Client: The target is a bacterial D-isomer specific 2-hydroxyacid dehydrogenase NAD-binding domain-containing protein.

Target sequence: MANVPDYCVDEVSTHTLALMLACVRGITLLDRKIRDKKWDFTLAKPLFRTQGKTLGLFGLGRIAKMVAQKASGFGFRIIAYDPYVSKVDEGIKLVKFSQLLSDSDFVSIHVPLTAETRHSFGENELKFMKKTAYLINTSRGPVINEKDLYIALKEKWIAGAALDVMEKEPPDWENLLLKLDNLIITPHISFYSEESYVELKTKVAESVRSVLKGELPRAMVNPQVIKRKIL

Starting minibinder: RFERAKRIIRSYKENGGDGEEMFIAVTLALTEEYLEENGITLDELLDNPDAFDDLVDSLIDLFMQQGVDIYIEDGELYFEN

Consultant: Every structure and outcome here is a computed prediction, not a measurement.

Client: The first trial makes I24T/F52M in the binder. How does it fare?

Consultant: It ranks better and becomes the baseline. On helix 2, T24 keeps isoleucine's contact with target V211. On helix 4, F52 lies against target A205, V208 and R209, while the flexible M52 keeps only R209. Binder E20 and I60 gain target P217 and L200, respectively, so the helices may settle more comfortably, though neither substitution can be credited alone.

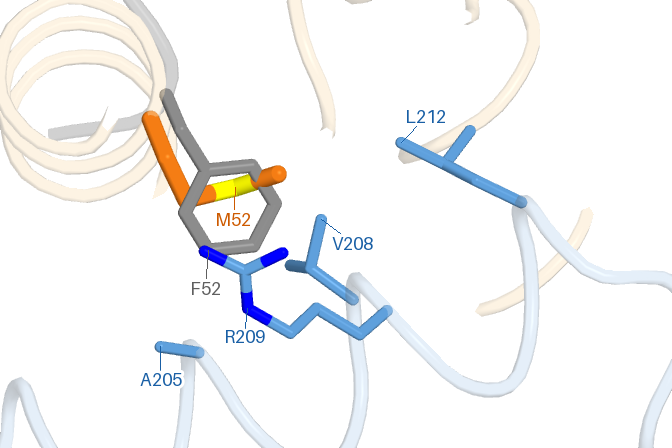
F52M, with the old side chain gray, the new one orange, and target A205, V208, R209 and L212 blue. Throughout, dashed lines are the polar contacts of just the one model drawn; only those that persist from model to model count as bonds in the text.

Client: What about Y71S/E73A, on strand 1?

Consultant: The ranking is about the same, so the baseline stays. Serine keeps target P5 but loses tyrosine's hydrogen bond to target N3, and alanine gives up a hydrogen bond to the target's V4 backbone. The binder shifts, and new contacts with target V208, E215 and L216 may compensate.

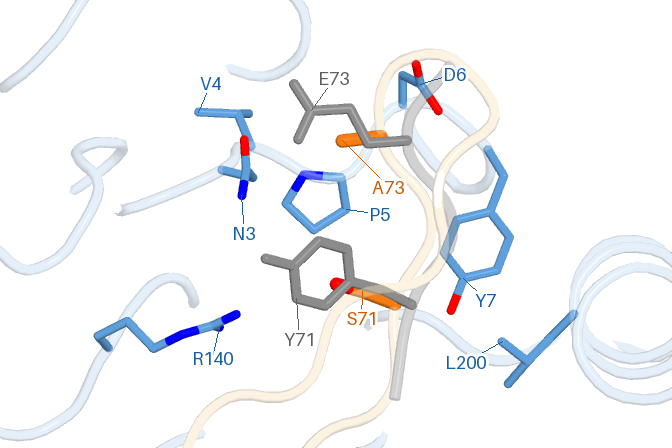
Y71S/E73A beside target N3, V4, P5 and D6.

Client: And M52E/I72E?

Consultant: That ranks far worse. E52 forms a salt bridge with target R209. However, I72 nestles among target Y7, E199, L200 and K203 and pairs its backbone with target D6, whereas E72 retains only K203. Putting a charge into that partly nonpolar site is a likely cost.

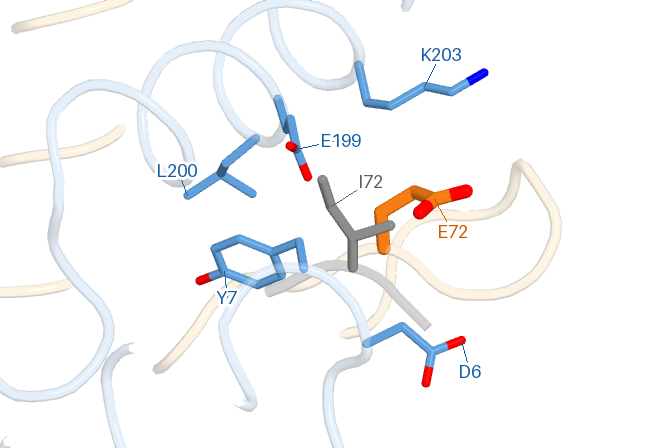
I72E among target D6, Y7, E199, L200 and K203.

Client: How does M52V/Y71E compare?

Consultant: It ranks worse than the baseline. V52 still meets target R209, while E71 exchanges tyrosine's contacts with target N3 for a salt bridge to target R140. Since the trial with serine at 71 also loses N3 and holds level, the cost may lie in the new charge or in valine, a poorer helix former than methionine.

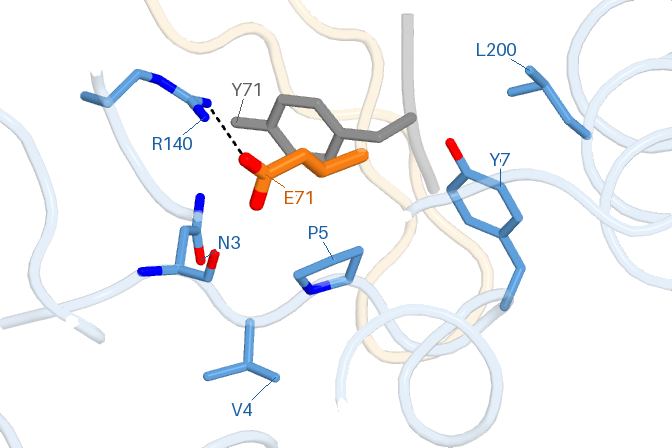
Y71E near target N3, P5 and R140.

Client: What does F23Q/Q65L do?

Consultant: The design ranks worse. On helix 2, F23 covers target S207, V208 and V211; glutamine offers only a hydrogen bond to S207, and the binder shifts. Position 65 on helix 4 just grazes the target with either side chain, so lost nonpolar coverage at 23 is the likelier cause.

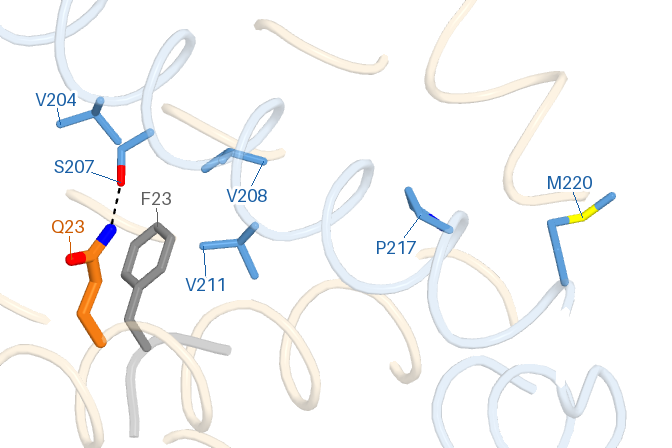
F23Q facing target S207, V208 and V211.

Client: And D57Y/Y71N?

Consultant: This pair ranks far worse. On helix 4, D57 hydrogen-bonds to target Y197 and forms a salt bridge with target K201, but tyrosine merely brushes Y197. N71 loses the contacts with target N3 and P5, and the binder moves. Given the apparent tolerance for serine at 71, I suspect the lost aspartate matters more.

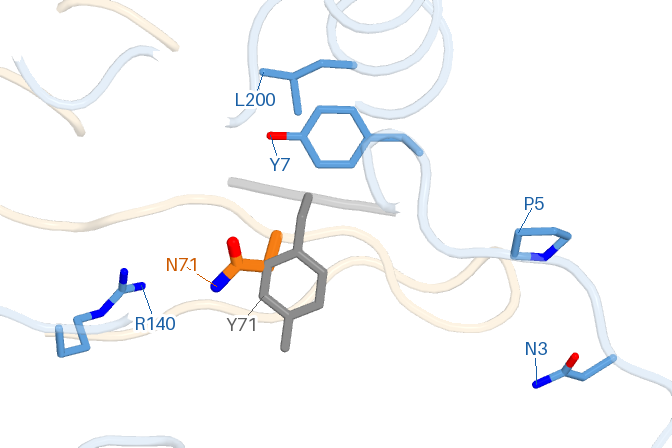
Y71N with target N3, P5, Y7 and R140.

Client: What happens with T27F/D57F?

Consultant: It ranks far worse, and the binder cannot be placed reliably, so there are no new contacts to interpret. In the baseline, T27 on helix 2 fits against target V208, V211 and L212, where a ring may be too large. Phenylalanine also cannot supply D57's polar interactions.

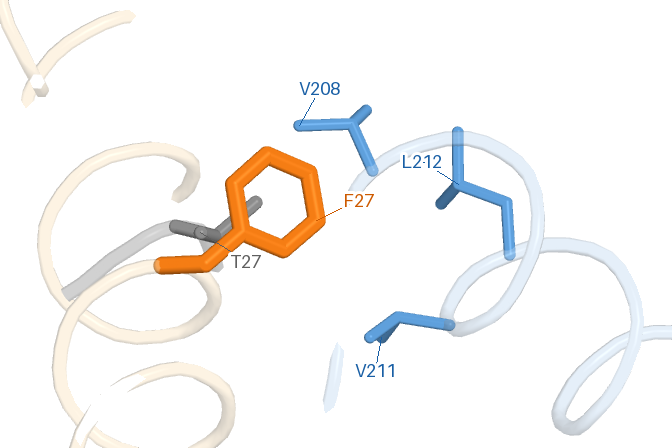
T27F and target V208, V211 and L212.

Client: Where does T31Y/F79I land?

Consultant: It ranks about level and is not kept. Y31 on helix 2 rests on target L212, as threonine does. On strand 2, F79 has no stable target contact, and isoleucine only skims target M220, V221 and N222. Both positions seem to have some latitude.

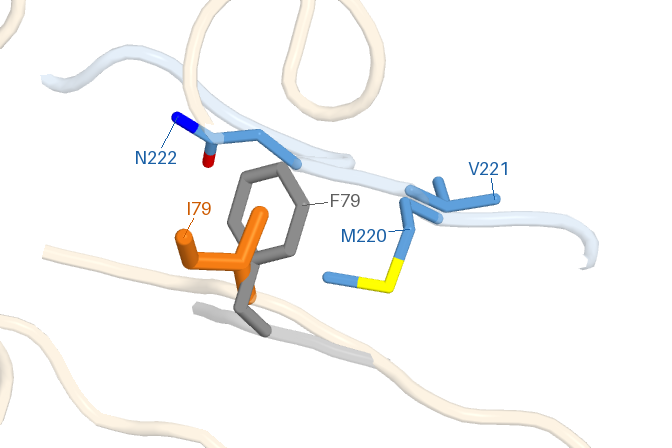
F79I near target M220, V221 and N222.

Client: What about E73T/L77W/Y78N/E80Y, across both strands?

Consultant: Together they rank far worse. T73 preserves the hydrogen bond to target V4. W77 keeps leucine's contacts with target K203 and V204 and adds a hydrogen bond to target S207. But N78 loses target V221, Y80 loses the salt bridge to target R140, and the binder shifts. Bulk at 77 or those losses could be responsible.

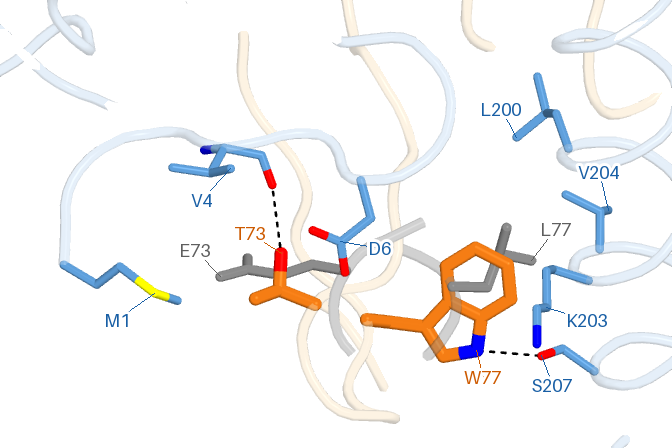
L77W/E73T with target M1, V4, K203, V204 and S207.

Client: And L42Y/I72Q/E76V/L77Y?

Consultant: This also ranks far worse, with the binder displaced. Y42 on helix 3 adds a hydrogen bond to the target's L212 backbone, and V76 loses only glancing contacts. Q72, however, gives up nearly all of isoleucine's interactions, and Y77 loses target V204. Poorer nonpolar packing at 72 and 77 plausibly outweighs the gain.

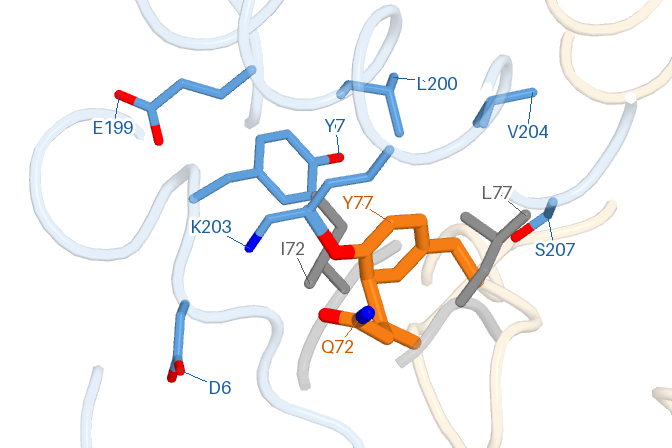
L77Y/I72Q beside target Y7, L200, K203 and V204.

Client: How does D57Y/L77Y fare?

Consultant: It ranks far worse. Y57 lies against target Y197 and K201 without aspartate's hydrogen bond or salt bridge. Y77 leaves target K203 and V204 for S207, A219 and M220. As the binder shifts, its T24 and T27 lose target V211 and L212, respectively, suggesting that the new contacts come at the expense of the existing fit.

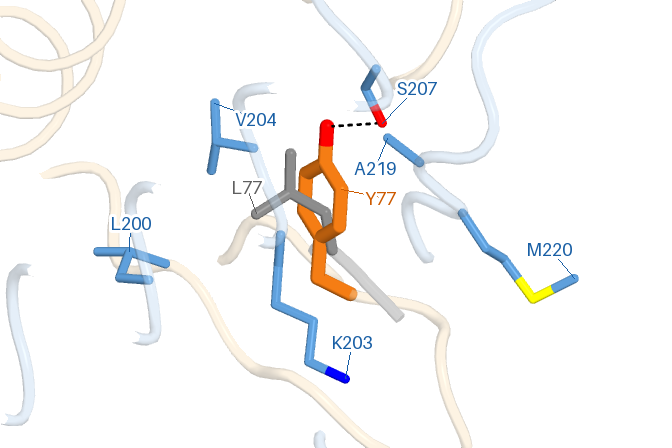
L77Y with target K203, V204, S207, A219 and M220.

Client: What comes of T24M/I72Y?

Consultant: The result ranks worse. M24 still touches target V211. Y72 keeps isoleucine's packing partners and hydrogen-bonds to target E199, but the backbone bonds from binder 72 and 74 to target D6 disappear. The ring may fill the site while nudging the strand out of alignment.

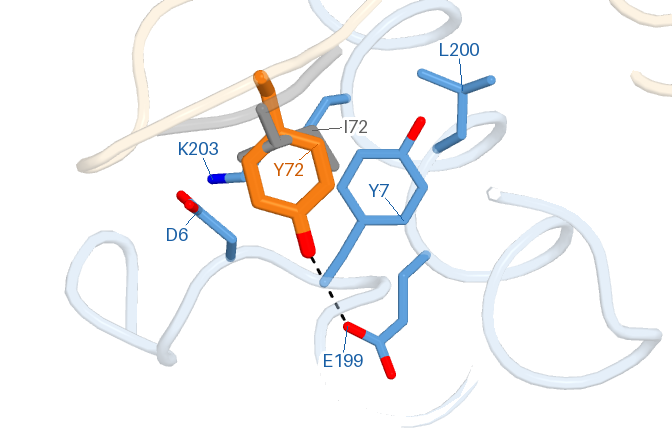
I72Y among target D6, Y7, E199, L200 and K203.

Client: And I70V/I72A/E73D/E80V?

Consultant: That set ranks far worse. V70 keeps target L200, but A72 retains only target K203. D73 trades target N3 and V4 for P5, and V80 loses the salt bridge to target R140. The binder shifts, perhaps because these shorter side chains leave its strands poorly supported.

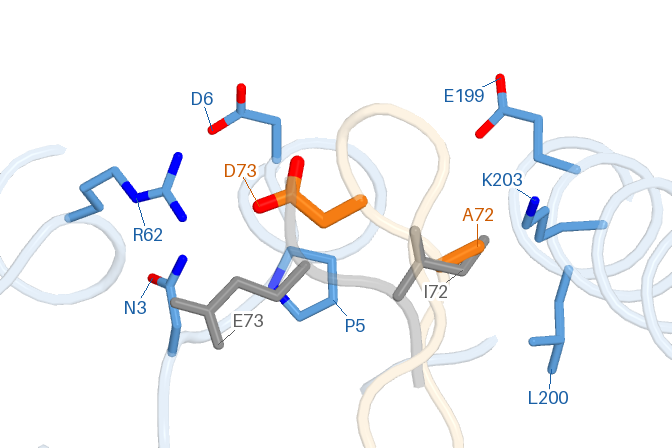
I72A/E73D near target N3, P5, D6, L200 and K203.

Client: How about F23I/M52E/Q66N/I72Y?

Consultant: Against the baseline, it ranks worse. I23 leaves phenylalanine's patch on the target helix for target P217 and V221. Y72 keeps target Y7 and K203 but loses E199, L200 and the backbone bond to D6. E52 forms a salt bridge with target R209, and position 66 stays marginal. Lost packing may again outweigh a new charge pair.

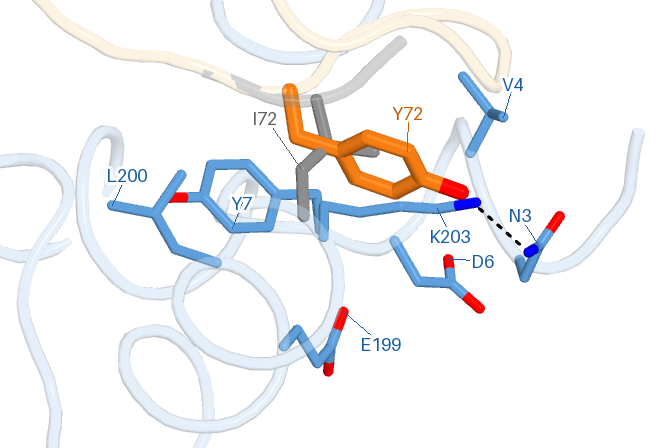
I72Y beside target D6, Y7, L200 and K203.

Client: What does L35V/E73A give?

Consultant: It ranks better, and both substitutions join the baseline. Position 35 on helix 2 has no lasting target contact before or after. A73 loses glutamate's hydrogen bond and only brushes target N3, V4 and D6, while binder M52 gains target V208. These contacts do not readily explain the improvement, and neither substitution is tested alone.

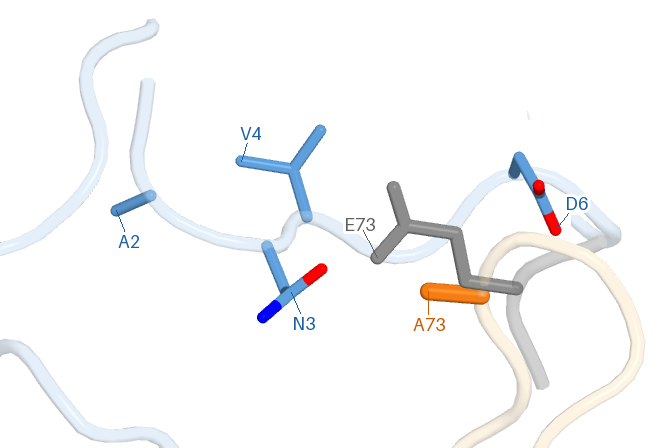
E73A near target A2, N3, V4 and D6.

Client: And S11Y/A25L/L55F/D74N?

Consultant: This ranks better than the updated baseline and is carried forward. On helix 4, F55 settles against target V208, which leucine hardly reaches. In the loop between the strands, N74 keeps the backbone hydrogen bond to target D6 while removing a negative charge beside it. Positions 11 and 25, on helices 1 and 2, remain without stable target contacts. Fuller packing and less repulsion are plausible reasons, though the four effects cannot be separated.

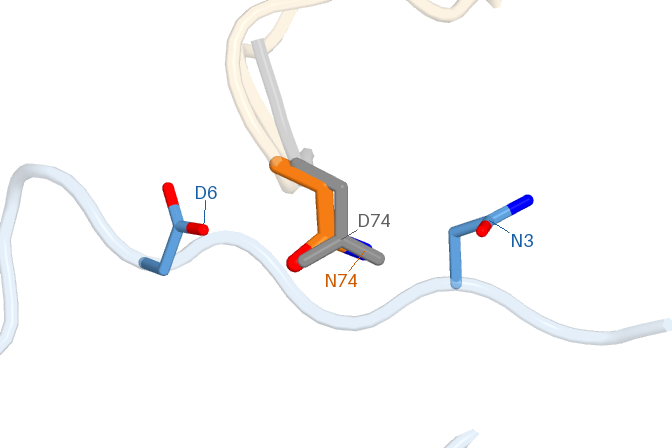
D74N beside target N3 and D6.

Client: Which design is best overall?

Consultant: That one, carrying S11Y/I24T/A25L/L35V/F52M/L55F/E73A/D74N. It ranks far better than the start, and its interface is predicted with confidence.

Final sequence: RFERAKRIIRYYKENGGDGEEMFTLVTLALTEEYVEENGITLDELLDNPDAMDDFVDSLIDLFMQQGVDIYIANGELYFEN

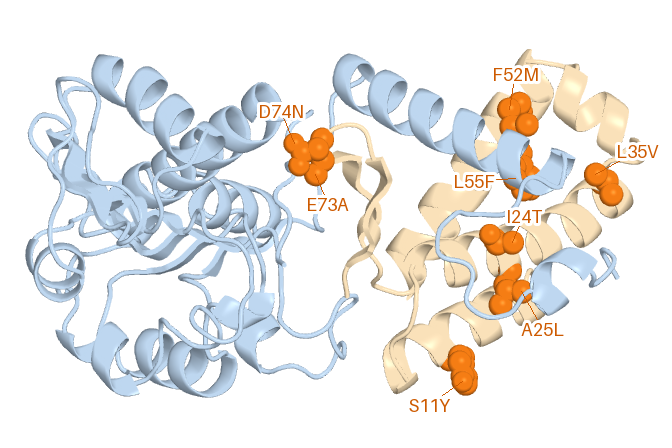
The final complex, with the target pale blue, the binder pale orange and side chains that differ from the start as orange spheres.

Client: So what does this target want from a binder?

Consultant: The predictions favor close, largely nonpolar coverage of the target helix running through Y197 to L212. Binder F23, T24, T27, L28, T31, L42 and L46 gather around target V208, V211 and L212, while binder M52, F55, V56 and I60 extend the coverage toward target L200. The favored combination has an aromatic ring at 23 and 55, a compact side chain at 27 and methionine at 52.

On the binder's strands, they favor medium-sized aliphatic residues: I72 against target Y7, L200 and K203, with its backbone paired to target D6, and L77 against target K203 and V204. Around this core, binder D53 and D57 complement target K201, binder D69 and E80 complement target R140, and neutral binder N74 sits by target D6. Binder positions 31, 73 and 79 appear more forgiving.

The patterns to avoid are charged, polar, tiny or aromatic replacements at 72, aromatic rings at 57 or 77, and loss of the ring at 23. Each is an inference from trials with several substitutions, but each recurs. An extra hydrogen bond or salt bridge repeatedly fails to rescue a design that gives up this central fit.